# Redesigning a minibinder against a Synechococcaceae STAS domain-containing protein

The binder covers a surface formed by a helix, a neighboring strand and nearby loops of the target, a STAS domain-containing protein from Synechococcaceae. Nonpolar side chains lie there among arginines and exposed backbone groups. All structures here were predicted, and the outcomes were computed from their interfaces rather than measured.

Target sequence: MGRNDADASKKDGGSMRESHNSGISITKVQGILLVTMQPDLDSDQFRDLTTLLGEKVAKDRPKAVVLDFSTVQLLSHSEYERIYSMLLSLHLLGPQVAISNLCREVVLYLAESEAIHPEIRFFLGIEDAMQHFSAEGASSHGR

Starting binder: NSNMTPEEKIKELERLGKKLKINLADIKALKKRLKKAKSDDEKDKTAYALINTKGEAVQTIQQMIEVAQ

A model of the two together, with the target as the first chain:
């Protein structure tokens, strides 16, 4: 019963990435790229996302990229390592990088571990991240 | 940065040194609070603060290295 051909004529949420990642939302607000993550991404989907975000960063030159994990309840250590590598790659292009709503087990693990990730800022929610990066852009010259 | 005098470098290193002392004190206090936290909400808030403060301390050290050249 579910023929999905009729839905291709309207652009909702997912933009134009029909062949790569379904359900990931990328929105630019006040110079910040907000990326709403989806659970259970495989390695090919992470690679495609990294490429897509790298292209958007190069084109749009945002001041920050924020990955929001509000929809992700579980994240393996290997998945976190892929996210960390992706964020480091994006950071090298210029923007600040951050994570919001990271699941509790990973946050507690990071807080107790000896690993320190100074390139990445962590926020409880999107609003905290937006306030942080909007205030820096408004009060400083951003160099 | 590009042409700081030696006197300016010393003053900036003193400022960064004070900042680092604050970062380290905050890390110590946050580690204590995390161990004592009883609710999941308090644990989460404290863990986020601890992760970020550790990162700030490393950034302060990196800035000190850049000033010292």
């Amino acid at each position: 019963m579910g023929r999905n051909d009729a839905d291709a004529s309207k652009k909702d949420g997912g933009s134009m990435r029909e062949s790569h990642n379904s359900g990931i939302s990328i929105t630019k607000v006040q110079g910040i790229l907000l990326v709403t993550m989806q659970p259970d991404l495989d390695s090919d989907q992470f690679r495609d996302l990294t490429t897509l975000l790298g292209e958007k960063v190069a084109k749009d030159r945002p001041k920050a990229v924020v990955l929001d994990f509000s929809t992700v309840q579980l994240l393996s250590h290997s998945e976190y390592e892929r996210i960390y590598s992706m964020l480091l790659s994006l950071h090298l292009l210029g923007p600040q990088v951050a994570i919001s709503n990271l699941c509790r087990e990973v946050v507690l693990y990071l807080a107790e571990s000896e690993a320190i990730h100074p390139e990445i800022r962590f926020f409880l929610g999107i609003e905290d991240a937006m306030q942080h990066f909007s205030a820096e852009g408004a009060s400083s010259h951003g160099r | 940065n590009s042409n700081m005098t030696p006197e300016e470098k010393i003053k900036e290193l003193e400022r960064l040194g004070k900042k680092l002392k604050i970062n380290l004190a905050d890390i110590k206090a946050l580690k204590k609070r995390l161990k004592k936290a009883k609710s999941d909400d308090e644990k989460d808030k404290t863990a986020y603060a601890l992760i970020n403060t550790k990162g700030e301390a490393v950034q302060t050290i990196q800035q000190m290295i850049e000033v010292a050249q």

The binder has 69 residues, so every residue numbered above 100 below belongs to the target, and all others to the binder. Substitutions lie in the binder's second helix unless noted. Each design was made from and compared with the template, the best sequence up to that point.

## Design 1: Y48E+K54G

Y48E+K54G was predicted to weaken binding greatly. Y48 had rested against V107, F122, F123 and L124 and hydrogen-bonded to the L102 backbone, while K54 had bonded to the backbone of A111 and S113 and touched I116. The variant had no reliable pose. Placing a charge at a nonpolar patch and a flexible glycine in a helix could both have contributed.

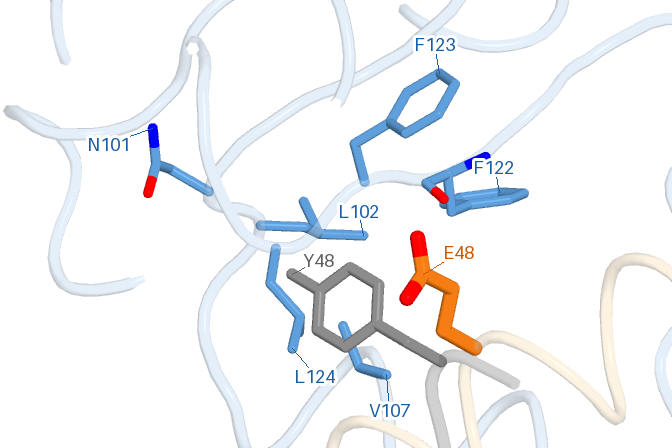
Y48E near target N101, L102, V107 and F122–L124, with the old side chain gray, the new one orange and target residues blue. These views use one predicted model apiece and draw its polar contacts as dashes; the text follows the consensus of the predictions, so the two can differ.

## Design 2: K19R+E56D

The predicted effect of K19R+E56D was positive. Position 19, in the first helix, made no lasting target contact with either side chain. The shorter D56 kept the salt bridge to R121, and N52 gained packing against that arginine. Aspartate may have held R121 more conveniently, though neither substitution was tested alone. This design became the template.

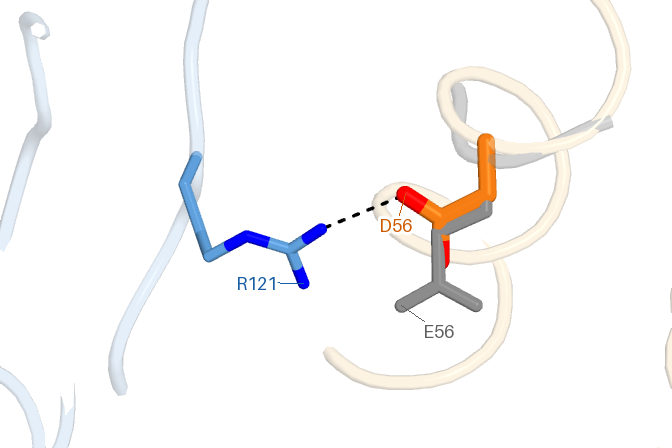
E56D beside target R121.

## Design 3: Y48R+V58E

Y48R+V58E was computed to be strongly unfavorable. R48 kept the L102 hydrogen bond and added one to the F123 backbone, but lost F122. E58 touched I116 and P118 as valine had. Both substitutions put charges against nonpolar groups, probably at a cost in shed water.

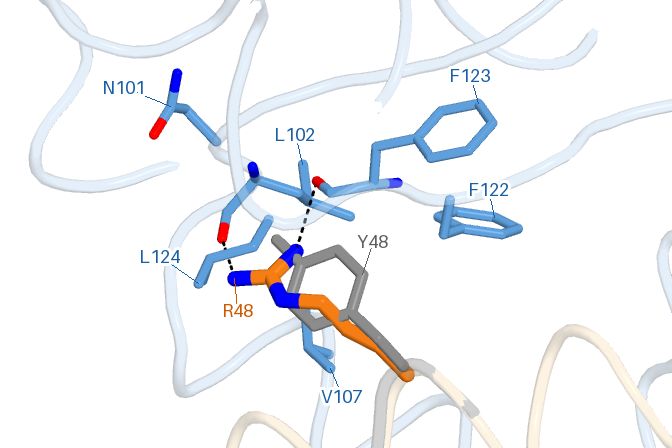
Y48R with target N101, L102, V107 and F122–L124.

## Design 4: Y48H+V58F

Y48H+V58F left predicted binding about the same, and the template stayed. H48 preserved tyrosine's packing partners and hydrogen-bonded to the backbone of F123 instead of L102. F58 kept P118 but lost I116. A smaller aromatic ring apparently could stand in for tyrosine.

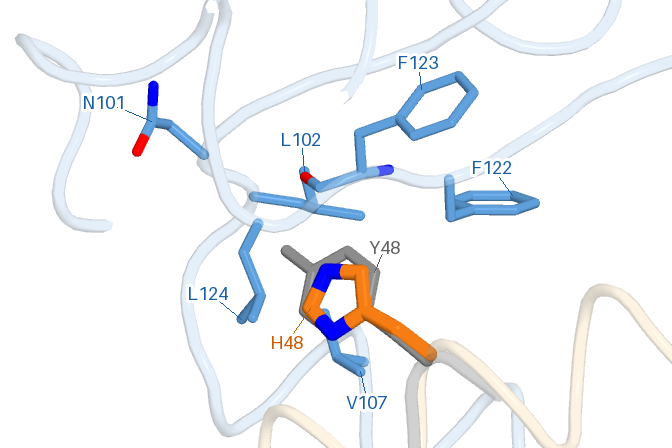
Y48H among target N101, L102, V107 and F122–L124.

## Design 5: K54Q+G55F

For K54Q+G55F, the predicted effect was strongly negative. No dependable pose emerged. G55 had only grazed I116 and P118, so a phenyl ring may have found no room there, although the loss of K54's backbone bonds could also have mattered.

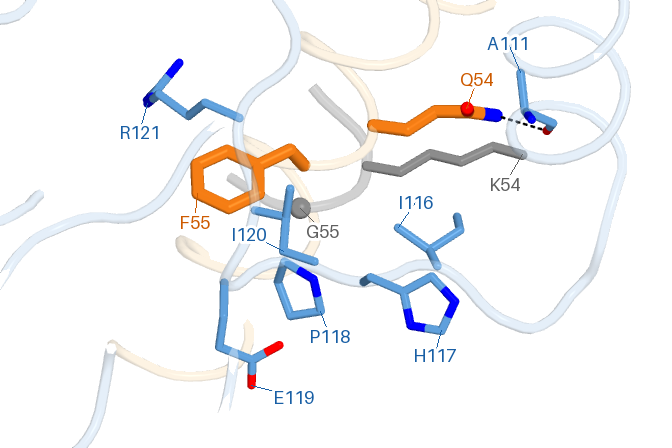
K54Q+G55F beside target A111 and I116–R121.

## Design 6: A47I+K54E

A47I+K54E was computed to be roughly neutral and was not kept. Where alanine had made little contact, I47 packed against R104, V107 and L108, and D44 also reached L124. E54 touched A111 and I116 without lysine's hydrogen bonds, and Q59 lost its bond to the P118 backbone. Added packing may have offset the lost bonds.

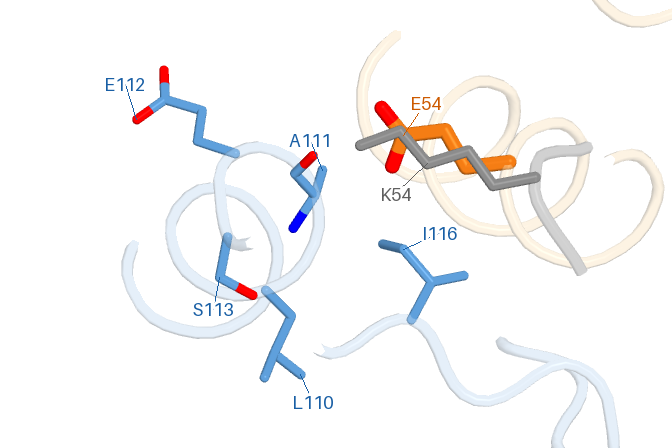
K54E next to target L110–S113 and I116.

## Design 7: D40L+D44T+A47K

A large weakening of binding was predicted for D40L+D44T+A47K. Both aspartates had formed salt bridges with R104. L40 merely packed against it, T44 only brushed L124, and K47 lay against V107, L108 and A111. Removing acids while adding a positive charge near an arginine plausibly hurt.

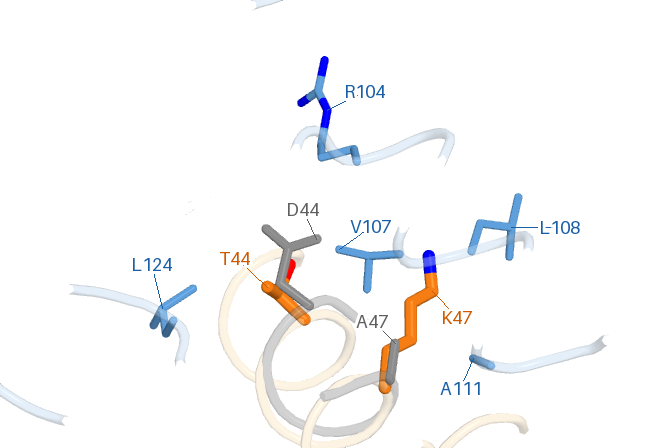
A47K and D44T with target R104, V107, L108, A111 and L124.

## Design 8: D44L+Y48E+Q59D

D44L+Y48E+Q59D had little net predicted effect and was set aside. L44 exchanged a salt bridge for packing on R104, V107 and L124, while D40 stopped packing on R104. E48 kept F122, F123 and L124 but lost V107 and the L102 bond. D59 left P118 for R143, with which D56 gained a salt bridge. Glutamate at 48 was thus tolerated here, perhaps because leucine covered V107.

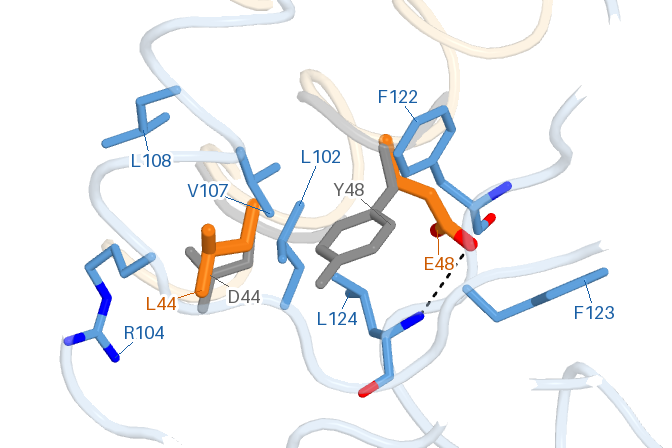
Y48E and D44L with target L102, R104, V107, L108 and F122–L124.

## Design 9: I27T+D40G+E66D

Predicted binding hardly changed with I27T+D40G+E66D, so the template remained. Positions 27 (first helix) and 66 had no stable target contact before or after. G40 gave up the R104 salt bridge, and K54 gained a bond to the L110 backbone. The acid at 40 appeared dispensable in this setting.

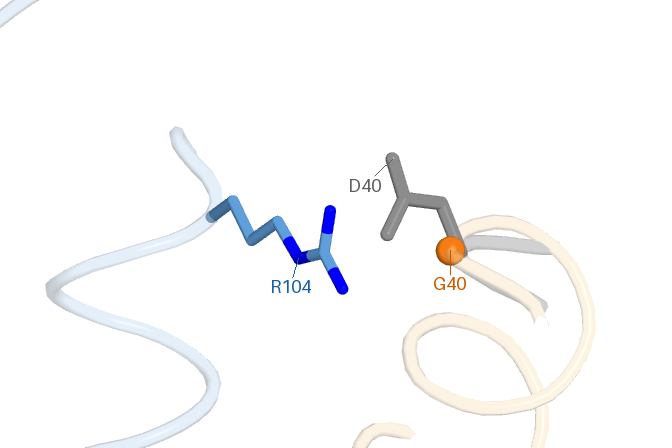
D40G beside target R104.

## Design 10: L34I+Y48Q

L34I+Y48Q was computed to be highly unfavorable. In the first helix, I34 lost leucine's faint contact with L108, A111 and E112, although K43 gained L108. Q48 touched V107 and L124 and bonded to the F123 backbone instead of L102, but packed on neither phenylalanine. That lost packing was a likely cause.

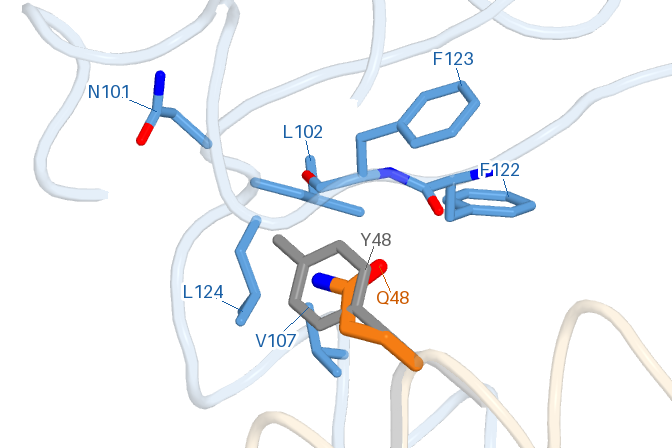
Y48Q with target N101, L102, V107 and F122–L124.

## Design 11: Y48L+N52Q

Y48L+N52Q was predicted to weaken binding sharply. L48 retained F122, F123 and L124, but lost V107 and had no group to bond with L102. The longer Q52 kept its R121 contact and F122 backbone bond but no longer packed on F122. A nonpolar side chain at 48 was not enough, at least with this partner.

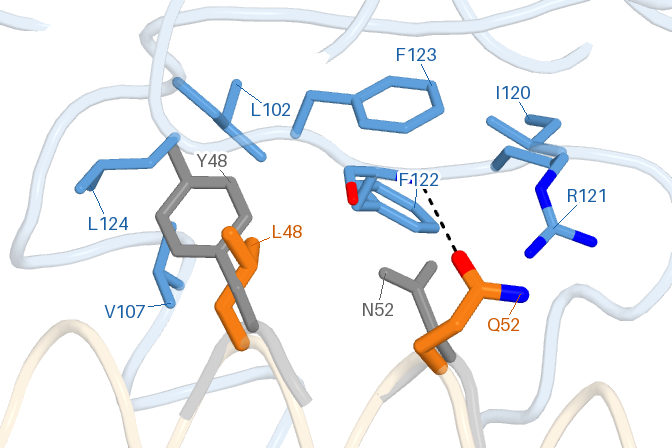
Y48L+N52Q near target L102, V107 and I120–L124.

## Design 12: D40A+Y48D

The predicted effect of D40A+Y48D was severely negative, and the binder could not be placed with confidence. Alanine removed a bridge to R104, but design 9 had tolerated that loss. Suspicion therefore fell on aspartate, short and charged, in tyrosine's nonpolar site.

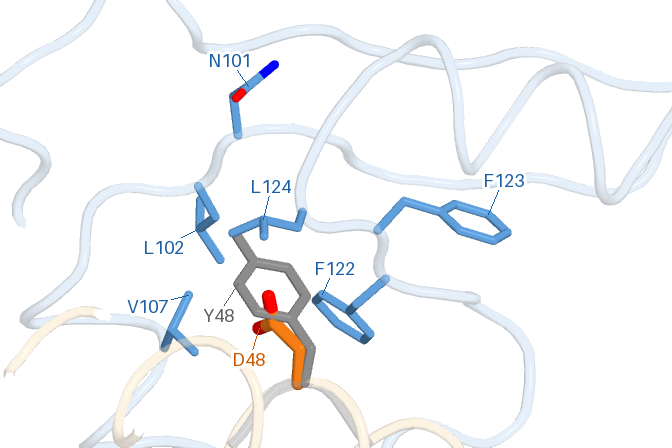
Y48D overlaid on the template's pose, with target N101, L102, V107 and F122–L124.

## Design 13: L34M+K45Y+Q62I

L34M+K45Y+Q62I was computed to be neither favorable nor unfavorable, and was not retained. M34, in the first helix, skimmed the same residues as leucine, and Y45 lay against L124 as lysine had. I62 lost a marginal P118 contact, while K43 gained L108. The interface was largely preserved.

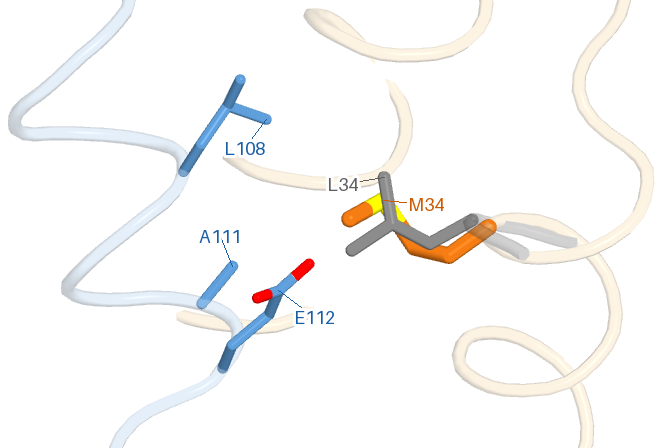
L34M near target L108, A111 and E112.

## Design 14: L34T+K45R+N52I

With L34T+K45R+N52I, binding was predicted to weaken greatly. No trustworthy pose was found. L34, in the first helix, had been peripheral, and arginine conserved the charge of K45 beside L124. Isoleucine, however, could not make N52's side-chain hydrogen bond to the F122 backbone, a plausible but unisolated cause.

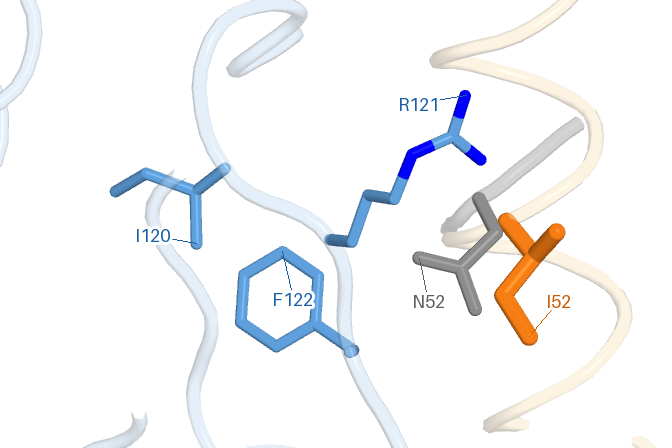
N52I beside target I120, R121 and F122.

## Design 15: K21A+D44I

K21A+D44I was predicted to strengthen binding. Position 21, in the first helix, had no persistent target contact either way. I44 traded the R104 salt bridge for packing on R104 and L108, and K43 also met L108. Arginine's hydrocarbon stem offers a nonpolar surface, which isoleucine may have exploited while D40 still paired with the charge. Both substitutions entered the template.

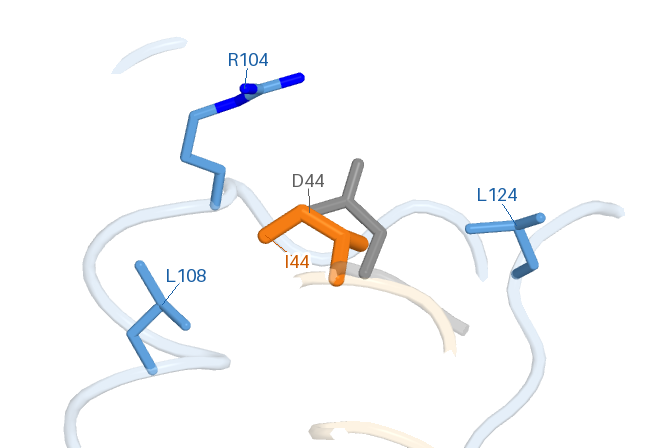
D44I with target R104, L108 and L124.

## Design 16: I10V+Q63D

The predicted effect of I10V+Q63D was negligible, and the template was unchanged. Neither position 10 (first helix) nor 63 held a consistent target contact before or after. Q59 lost its P118 backbone bond without evident cost.

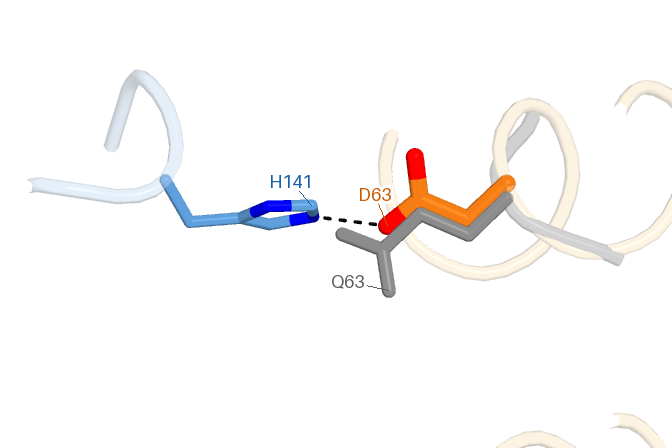
Q63D near target H141.

## Design 17: I44V+A47I

I44V+A47I was computed to be very unfavorable. V44 lost isoleucine's packing and only grazed R104, V107 and L124. I47 added A111 to alanine's V107 contact, but K43 lost L108, L50 lost A111 and I51 lost V107. Since A47I had been tolerated in design 6, the shorter valine, or the combination, probably unsettled the fit between the helices.

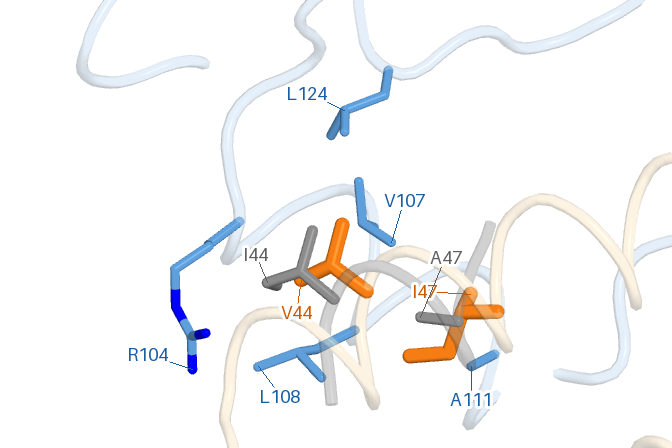
I44V+A47I with target R104, V107, L108, A111 and L124.

## Design 18: D40G+K54L+Q62L

D40G+K54L+Q62L was computed to be favorable. G40 gave up the R104 bridge, and L62 lost a faint P118 contact. L54 left lysine's partners, A111, S113 and I116, to pack against E114, with which K31 of the first helix gained packing and a salt bridge. Q59 gained packing on P118, while I51 lost V107. The new E114 contacts may explain the gain, though no substitution was isolated. This design became the template.

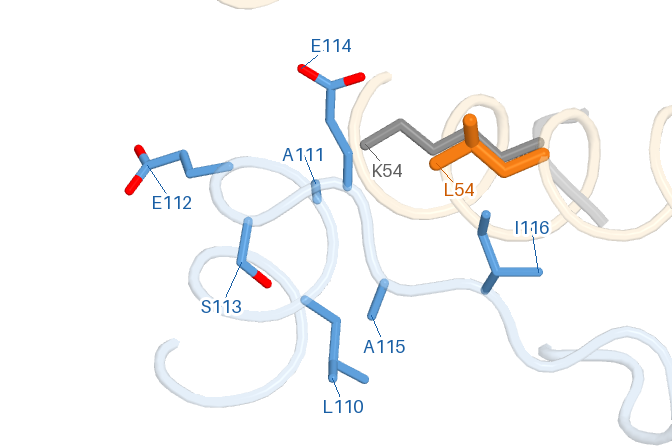
K54L beside target L110–I116.

## Design 19: Y48N+V58P

For Y48N+V58P, the predicted effect was heavily negative. The model gave no credible pose. Asparagine was probably too small and polar to cover tyrosine's patch, and proline, replacing the valine against I116 and P118, may have distorted the helix.

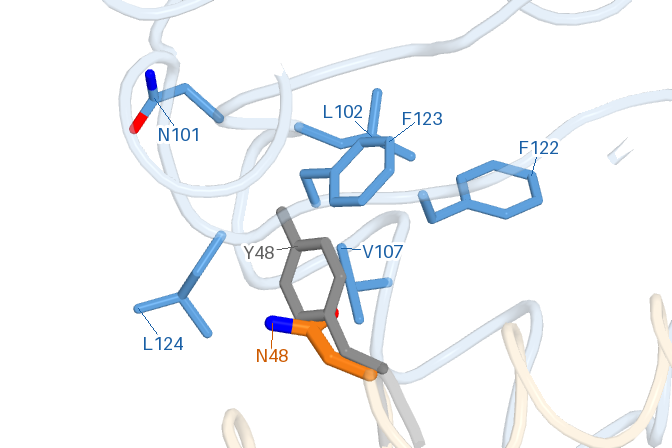
Y48N overlaid on the template's pose, with target N101, L102, V107 and F122–L124.

## The final design

Design 18 was the best overall, with a confidently modelled interface and far stronger predicted binding than the start. It carried K19R+K21A+D40G+D44I+K54L+E56D+Q62L.

Final binder: NSNMTPEEKIKELERLGKRLAINLADIKALKKRLKKAKSGDEKIKTAYALINTLGDAVQTILQMIEVAQ

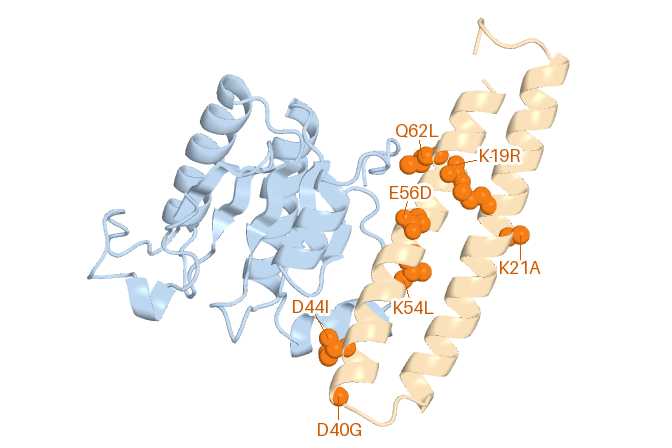
The final complex, with the target pale blue, the binder pale orange and side chains that differ from the start as orange spheres.

## What this target wants from a binder

The predictions favor an aromatic residue at binder position 48, covering target V107, F122, F123 and L124 and hydrogen-bonding to nearby backbone. Tyrosine served throughout, and histidine was tolerated. Nonaromatic replacements, always made alongside other substitutions, fared badly except for glutamate with D44L+Q59D.

Along the target helix, the models favor isoleucine at 44 against R104 and L108, with A47, L50 and I51 supplying further nonpolar packing. Acids at 40 and 44 proved dispensable, though D41 paired with R104 in the final model. At the strand, the favored residues are asparagine at 52, bonding to the F122 backbone, and aspartate at 56, pairing with R121 and R143. By the loop, the best model had L54 and K31 against E114, and V58 against I116 and P118.

The predictions argue against bulk at 55, lysine at 47, glutamate or proline at 58, threonine or valine at 44, glycine or glutamine at 54, and replacing N52. Each warning comes from combined substitutions, so it marks a risk rather than an established cause.